How does a protein grip a mostly helical surface where oily leucine, isoleucine, methionine and phenylalanine side chains lie among charged and polar ones? Covering the oily groups is generally favorable, but polar groups stripped of water need new partners. That is the problem posed by this site on an ArnR1-like winged helix-turn-helix domain-containing protein from a Candidatus Woesearchaeota archaeon.

Target sequence: MTSLEGKDLELFCKTAKTIFKKGHLTFDAILRFIGSKNHRQDRKTLEKLHKLGLIVKHRTDTYELSSIGRMFSMDQCEWFKERK

The binder is a 122-residue nanobody with three binding loops, CDR1, CDR2 and CDR3, numbered sequentially rather than by an antibody scheme.

Starting sequence: QVQLVESGGGSAQPGGSLRLSCAVSGSTSGVAVIGWFRQAPGKQRELVARIYLRVNFKNYADSVKGRFTISRDNGWNTVYLQSNSLKPEDSAVYYCNVVTPRDDGLVLPEYWGQGTQVTVSS

A model of the two together, with the target as the first chain:
């Protein structure tokens, strides 16, 4: 049983915003754009997002939001709610 | 394919409770999100509650927070909406909705039930 709470949810919302604005990105690019202070730890969280099906991997090792990821970001992330 | 059957609707007094059930059958292995929506006459269908199965997270519309609880039966493909402290503005047809992402997670097929009426007297 895996849940997405606290810092992991916060990282997801930053990732979703970055992908929405910049398009498909590698993990390294995502980490740079969100201003990650601990790449090793934050990379583990990005791997978790992929395992949960919130982001999907392209053949070029870039990632985008899955359909479920988009729904979840619309429900949970403040930047998405403000666009209403 | 996936088939949904709602039950448990009916009439209630203000402050009362109802428990709605959604039986999910068919090809259910890919189900990722289950939710409840409602539509009152002359209004657009609105989200009431949903549960993200893999993330194990529940989301509620502001209008029902603290009063409604979405849950599921671990031994059955049944999802519930426990609706407490009912108000006349909760009167609507309630629909169960299931999302089964296909292919690389980019396609979002949805399935809807037939609806069950909830009427809260004024």
């Amino acid at each position: 049983m895996t849940s997405l709470e606290g810092k992991d949810l916060e990282l997801f919302c930053k990732t979703a915003k970055t992908i929405f604005k910049k398009g498909h990105l590698t993990f390294d690019a995502i980490l740079r754009f969100i201003g990650s202070k601990n790449h090793r730890q934050d990379r583990k969280t990005l791997e978790k997002l992929h395992k949960l099906g919130l982001i999907v991997k392209h053949r070029t090792d870039t990632y985008e939001l899955s359909s479920i990821g988009r729904m979840f970001s619309m429900d949970q992330c403040e930047w998405f709610k403000e666009r209403k | 394919q996936v088939q949904l059957v709602e039950s448990g609707g009916g009439s209630a007094q203000p402050g009362g409770s109802l428990r709605l059930s959604c039986a999910v059958s068919g090809s259910t292995s890919g189900v990722a999100v289950i939710g409840w929506f409602r539509q009152a006459p002359g209004k657009q269908r609105e989200l009431v509650a949903r549960i993200y199965l893999r993330v194990n997270f529940k989301n509620y519309a502001d209008s029902v927070k603290g009063r409604f609880t979405i849950s599921r039966d671990n031994g059955w493909n049944t999802v519930y909406l426990q609706s407490n402290s009912l108000k006349p503005e909760d009167s609507a047809v309630y629909y169960c909705n299931v999302v089964t992402p296909r292919d690389d997670g980019l396609v979002l097929p949805e399935y809807w039930g037939q609806g069950t009426q909830v009427t809260v007297s004024s």

All the structures and binding outcomes here are computed, and none is measured. Each variant is made from, and compared with, the parent sequence, meaning the best design so far.

Problem: In the binder's CDR2, what comes of swapping Val55 to Ile and Asn59 to Tyr?

Solution: Computed binding holds about level, so the parent sequence stays. Ile55 keeps valine's contacts with the target's Leu54 and Phe72 and also reaches its Leu52. Tyr59 rests against target Asp75 but lacks asparagine's hydrogen bonds to Asp75 and Gln76. A gain may offset a loss, or neither may matter much.

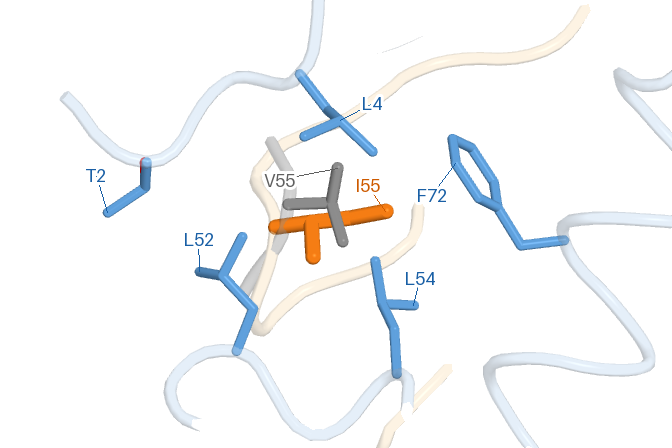
Val55 to Ile near target Leu52, Leu54 and Phe72, with the old side chain gray, the new one orange and target residues blue. In every panel, a dashed line is a polar contact in that particular model; the discussion ignores those that don't recur across predictions.

Problem: How does CDR2 take Arg54 to Phe with Val55 to Gln?

Solution: There is little change in computed binding, and neither swap is kept. Phe54 lies against target Leu52, which arginine only grazes. Gln55 hydrogen-bonds to that leucine's backbone but gives up the target's Leu54 and Phe72. Other contacts shift too, including the loss of binder Ala32 against target Ile68, so the exchanges appear to balance.

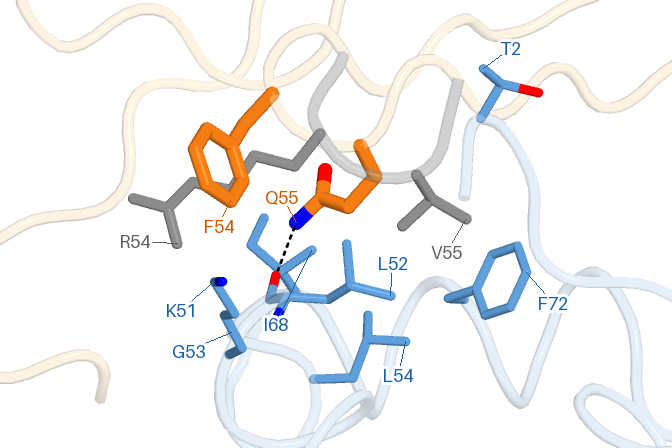
Val55 to Gln and Arg54 to Phe, with target Lys51, Leu52, Leu54 and Phe72.

Problem: What about Asn56 to Asp and Phe57 to Tyr, in the same loop?

Solution: Computed binding is about the same, and the parent sequence stands. Asp56 settles against target Met1, which asparagine only brushes. Tyr57 keeps the ring's contacts with target Phe72 and Gln76 and adds a hydrogen bond to Gln76. However, binder Asn59 loses its own bond to that glutamine, which may simply have changed partners.

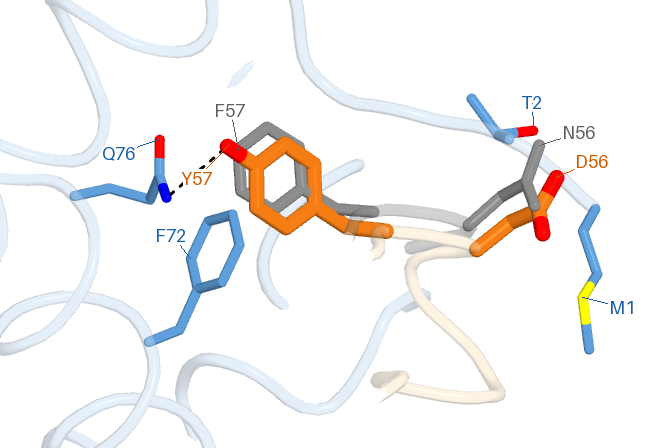
Phe57 to Tyr and Asn56 to Asp, with target Met1, Thr2, Phe72 and Gln76.

Problem: In CDR3, what follows from Asp104 to Ile and Gly105 to Thr?

Solution: The pair leaves computed binding roughly unchanged and is dropped. Aspartate hardly reaches target Val56, whereas Ile104 lies against Val56, Glu64 and Ser66. Meanwhile, binder positions 105 and 106 lose some of their backbone hydrogen bonding to target Ser67, which may cancel the added packing.

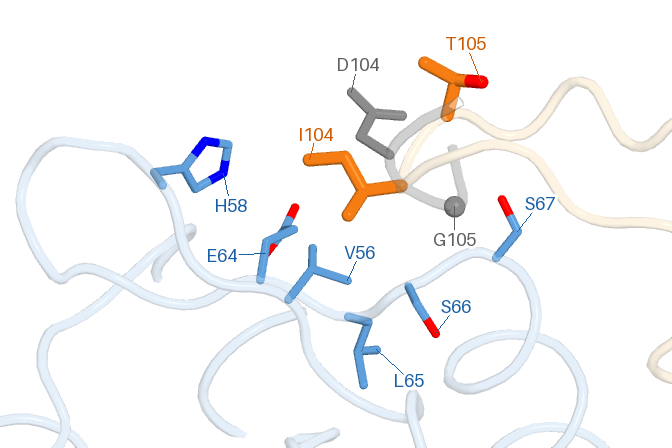
Asp104 to Ile and Gly105 to Thr near target Val56, Glu64, Ser66 and Ser67, with the old binder laid onto the new pose.

Problem: Suppose CDR2 receives Arg50 to Tyr and Asn59 to Gln. What happens?

Solution: Computed binding goes down sharply, and the variant is discarded. In the parent sequence, Arg50 lies on target Met71 and forms a salt bridge with Asp75, while Asn59 hydrogen-bonds to target Asp75 and Gln76. The variant cannot be placed reliably on the target. Removing the aspartate's positive partner is a plausible cause, though the two swaps are not separated.

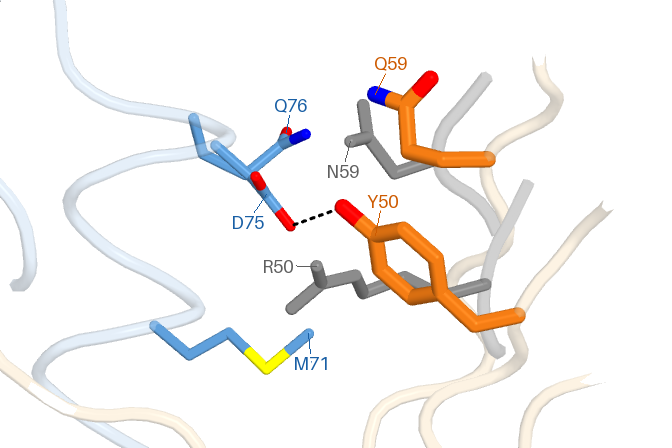
Arg50 to Tyr and Asn59 to Gln, with target Met71, Asp75 and Gln76.

Problem: What is the effect of Tyr52 to Arg in CDR2 with Leu106 to Tyr in CDR3?

Solution: Computed binding goes far down, so the parent sequence remains. Binder Tyr52 nestles against target Ile68, Met71, Phe72 and Asp75, hydrogen-bonding to Asp75 and to the backbone of Met71 and Phe72. Binder Leu106 covers target Val56 and Glu64. No dependable arrangement emerges for the variant. Flexible, charged arginine probably substitutes poorly for the ring, but either swap could contribute.

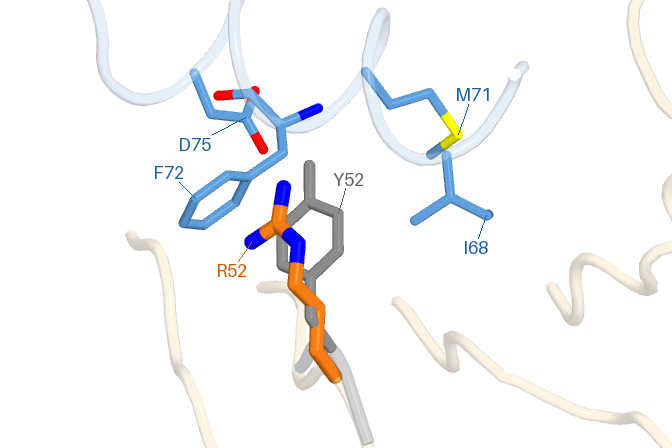
Tyr52 to Arg, laid onto the parent's pose, with target Ile68, Met71, Phe72 and Asp75.

Problem: How do Phe57 to Thr in CDR2 and Asp104 to Gly in CDR3 fare?

Solution: Computed binding goes up, and this variant becomes the parent sequence. Thr57 keeps contact with target Phe72 but not Gln76, and Gly104, like aspartate, only skims target Val56. Binder Arg54 and Val55 now lean on target Leu52, while binder Asn59 loses its bond to Gln76. A smaller residue 57 may let CDR2 settle, or shedding a negative charge may suit the region around target Glu64. Neither swap alone can be credited.

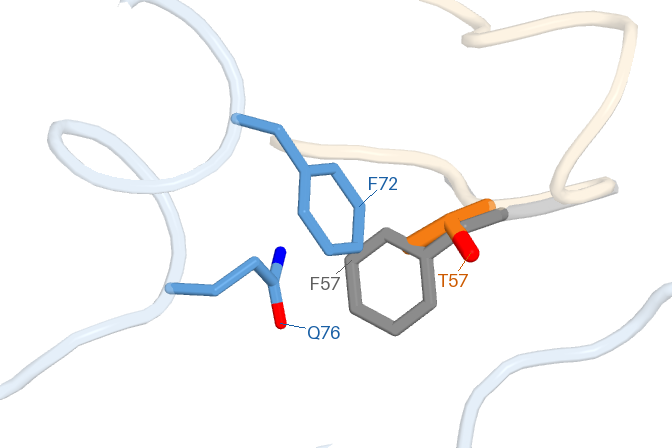
Phe57 to Thr, with target Phe72 and Gln76.

Problem: What do Pro101 to Asn and Gly105 to Asn do in CDR3?

Solution: Computed binding scarcely moves, and the swaps are left behind. Proline's packing against target Ile68 and glycine's backbone hydrogen bonds to target Ser67 both fade to glancing contact. These losses do not explain the level result.

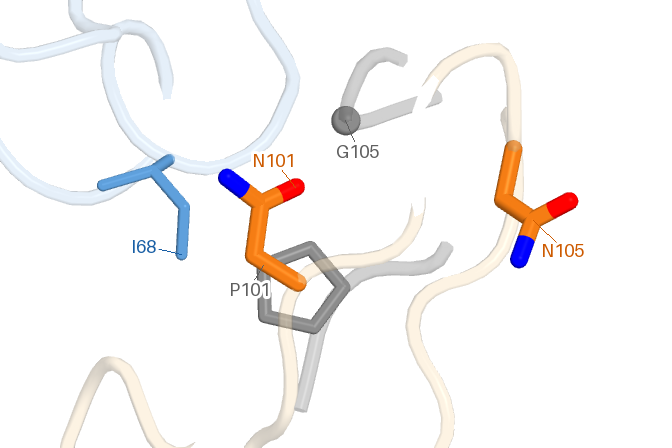
Gly105 to Asn and Pro101 to Asn with target Ile68, the old binder laid onto the new pose.

Problem: Back in CDR2, where do Arg54 to Trp and Asn59 to Tyr lead?

Solution: They send computed binding steeply down and are not kept. Arg54 hydrogen-bonds to the backbone of target Lys51 and rests on Leu52, whereas Trp54 merely brushes the target. Tyr59 loses the hydrogen bond to target Asp75. Since Tyr59 and an aromatic residue 54 are each tolerated in earlier variants, the cause may be tryptophan's bulk, the combination, or the changed parent sequence.

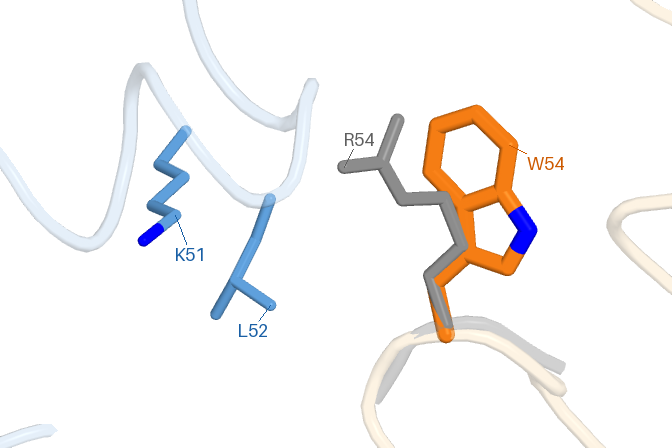
Arg54 to Trp, with target Lys51 and Leu52.

Problem: What results from Arg50 to Lys in CDR2 and Leu108 to Val in CDR3?

Solution: Computed binding stays about where it is, as does the parent sequence. Lys50 loses contact with target Met71 but preserves the salt bridge to Asp75, and Val108 touches target Ser67 as leucine does. This suggests that charge matters more than exact shape at position 50.

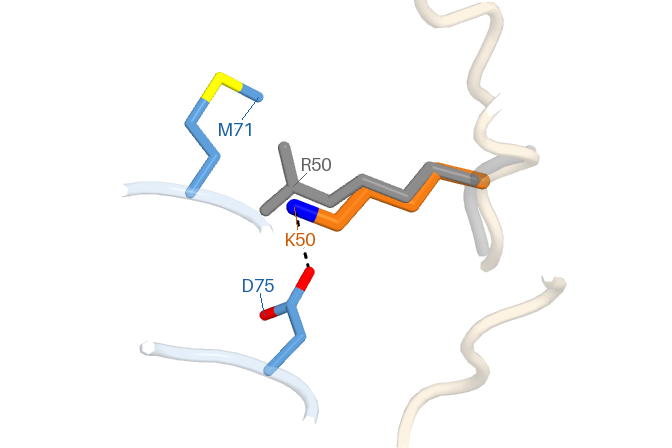
Arg50 to Lys, with target Met71 and Asp75.

Problem: What if Tyr52 to Arg in CDR2 comes with Val107 to Ala in CDR3?

Solution: Computed binding goes down a long way, and the pair is rejected. The variant has no trustworthy bound structure. Binder Val107 has no stable contact to lose, so suspicion falls on removing Tyr52 from the target helix bearing Met71 and Phe72.

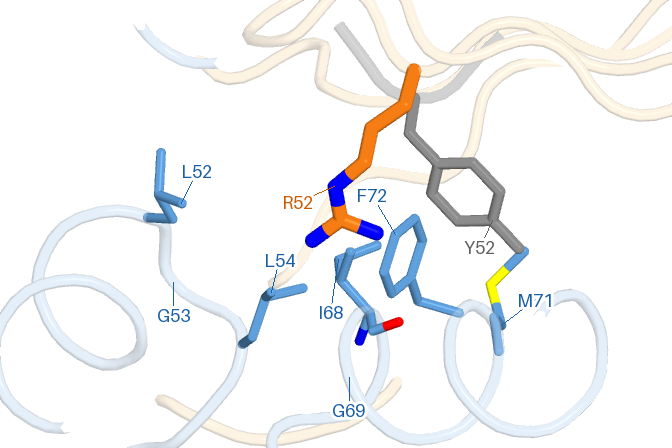
Tyr52 to Arg, laid onto the parent's pose, with target Leu52, Leu54, Ile68, Met71 and Phe72.

Problem: How does CDR3 respond to Gly105 to Asn with Val107 to Ile?

Solution: No real shift appears in computed binding, so neither is adopted. Asn105 retains glycine's hydrogen bonds to target Ser67, which use the binder's backbone and so need no particular side chain. Ile107 gains only a faint touch on the same serine.

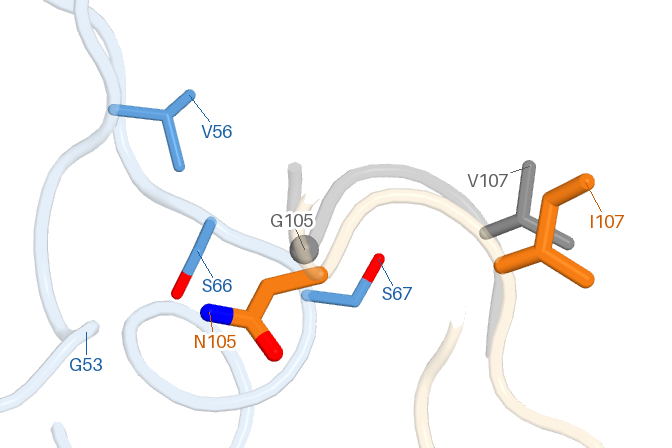
Gly105 to Asn and Val107 to Ile, with target Val56, Ser66 and Ser67.

Problem: And how does it respond to Val107 to Ser with Leu108 to His?

Solution: Up goes computed binding, and both swaps enter the parent sequence. Unlike valine, Ser107 hydrogen-bonds through its backbone to target Ser67. His108 keeps leucine's packing on that serine, adds a hydrogen bond to it and reaches target Met71. Giving the serine more polar partners plausibly helps, though each swap's share is unknown.

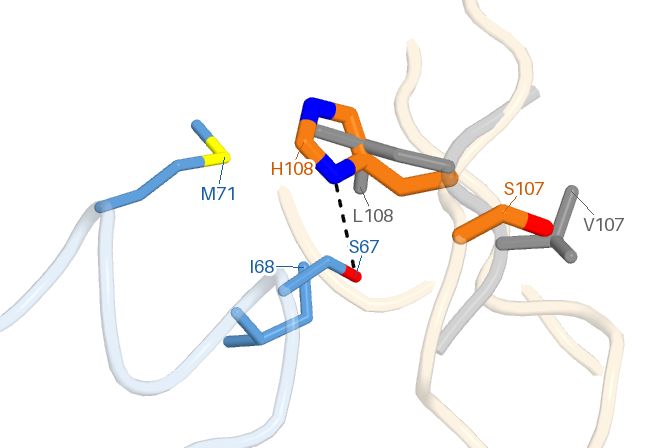
Leu108 to His and Val107 to Ser, with target Ser67, Ile68 and Met71.

Problem: Within CDR2, what does Tyr52 to Arg do alongside Asn59 to Leu?

Solution: Computed binding goes down heavily, and the parent sequence is retained. Tyrosine's packing and hydrogen bonds around target Met71 and Phe72 are given up, and without a reliable structure it is unclear whether Leu59 replaces asparagine against target Asp75. Arg52 has now fared badly with three different companions, making it the likely cause.

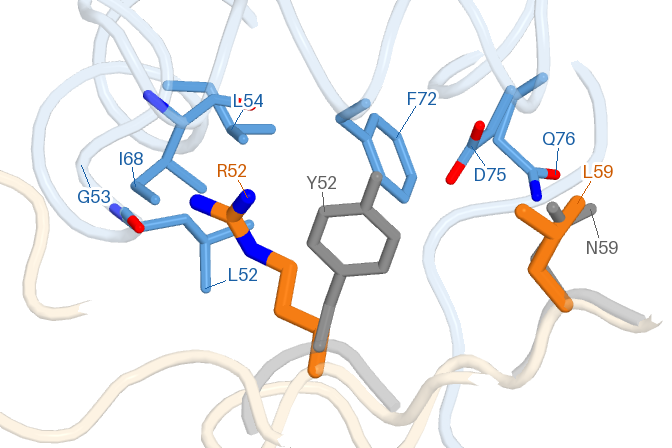
Tyr52 to Arg and Asn59 to Leu, laid onto the parent's pose, with target Ile68, Phe72, Asp75 and Gln76.

Problem: What happens with Arg50 to Gln in CDR2 and Leu106 to Glu in CDR3?

Solution: This variant takes computed binding far down and is set aside. Neutral Gln50 hardly reaches target Asp75, ending the salt bridge. Glu106 loses leucine's packing on target Val56 and Glu64 and its backbone bond to Arg70, perhaps because Glu64 repels it. Binder Val33 and Tyr52 also come away from target Ile68. Either swap could be responsible.

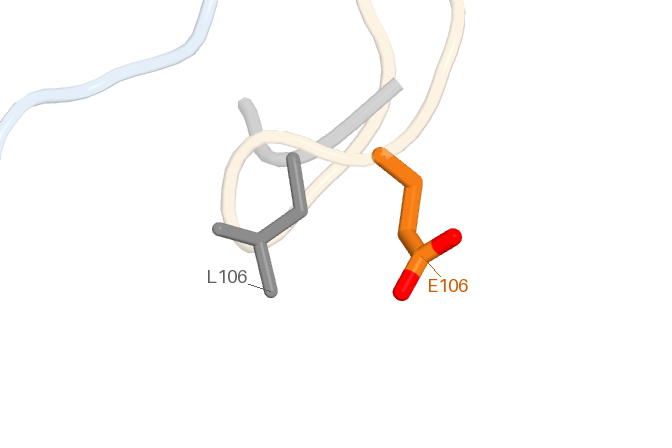
Leu106 to Glu, with the old binder laid onto the new pose.

Problem: What comes of Val55 to Thr in CDR2 and Pro109 to Val in CDR3?

Solution: Computed binding goes up, making this the new parent sequence. Thr55 stays on target Leu52 and trades the target's Leu54 and Phe72 for its Leu4. Binder residue 109 makes no lasting contact in either form. Elsewhere, binder Thr57 gains target Gln76, while Gly105 loses a hydrogen bond to target Ser67 and His108 leaves target Met71. The contacts offer no clear explanation, although replacing proline might relax the loop.

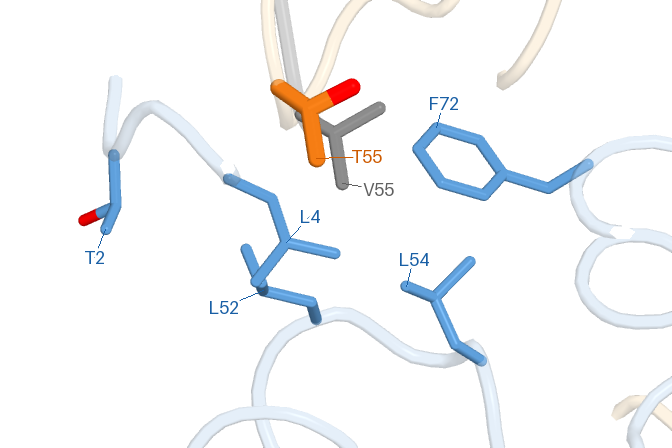
Val55 to Thr, with target Leu4, Leu52, Leu54 and Phe72.

Problem: How do Gly104 to Ile and His108 to Gln play out in CDR3?

Solution: Computed binding is essentially steady, and the parent sequence stays. Ile104 lies against target Val56, which glycine only skims, without evident benefit. Gln108 reproduces histidine's packing and hydrogen bond with target Ser67, suggesting that either polar side chain can serve.

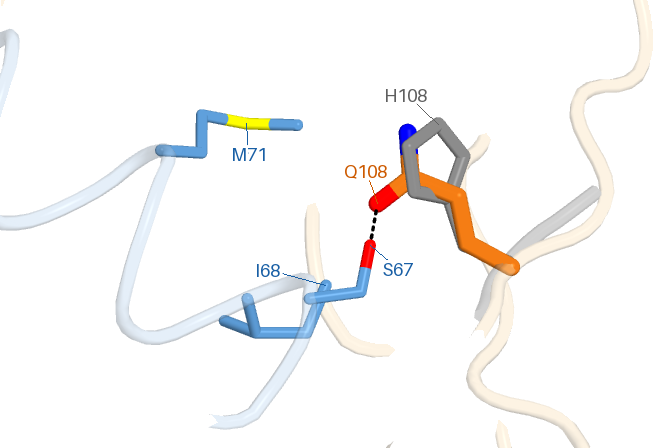
His108 to Gln, with target Ser67, Ile68 and Met71.

The best design overall carries Val55 to Thr, Phe57 to Thr, Asp104 to Gly, Val107 to Ser, Leu108 to His and Pro109 to Val. Its computed binding is far above that of the start, and its interface is predicted with confidence.

Final sequence: QVQLVESGGGSAQPGGSLRLSCAVSGSTSGVAVIGWFRQAPGKQRELVARIYLRTNTKNYADSVKGRFTISRDNGWNTVYLQSNSLKPEDSAVYYCNVVTPRDGGLSHVEYWGQGTQVTVSS

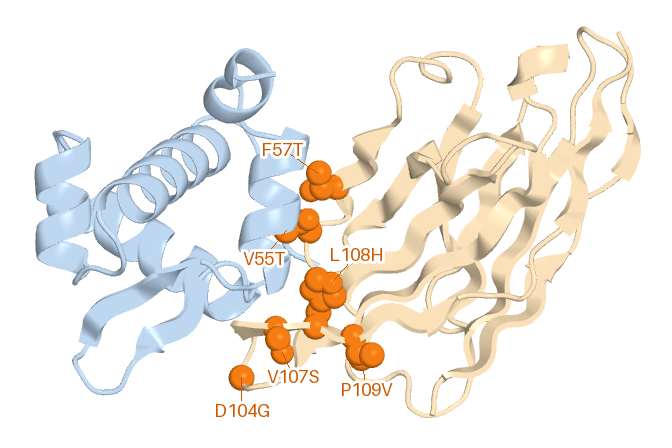
The whole final complex, with the target pale blue, the binder pale orange and side chains that differ from the start as orange spheres.

The predictions favor a binder centered on the target's helical face of Ile68, Met71, Phe72 and Asp75. Binder Tyr52 supplies both a ring for the oily surface and hydrogen bonds, while a positive residue 50, arginine or lysine, pairs with target Asp75. Binder Asn59 also bonds to that aspartate, and the nonpolar Ala32, Val33, Val99 and Pro101 help cover target Ile68 and Met71.

Around this core, the predictions favor binder Arg54 reaching the target backbone, compact threonines at 55 and 57, and Leu106 against target Val56. Target Ser67 is served by the CDR3 backbone and a hydrogen-bonding histidine or glutamine at 108. Binder Gly104, Ser107 and Val109 belong to the favored combination, though every retained swap arrives as half of a pair.

The predictions argue against arginine at binder position 52, against variants that remove the positive charge at 50, including the one with glutamate at 106, and against combining Trp54 with Tyr59. Extra oily bulk at 55 or 104 adds contacts, but in the pairs tried it does not bring computed binding up.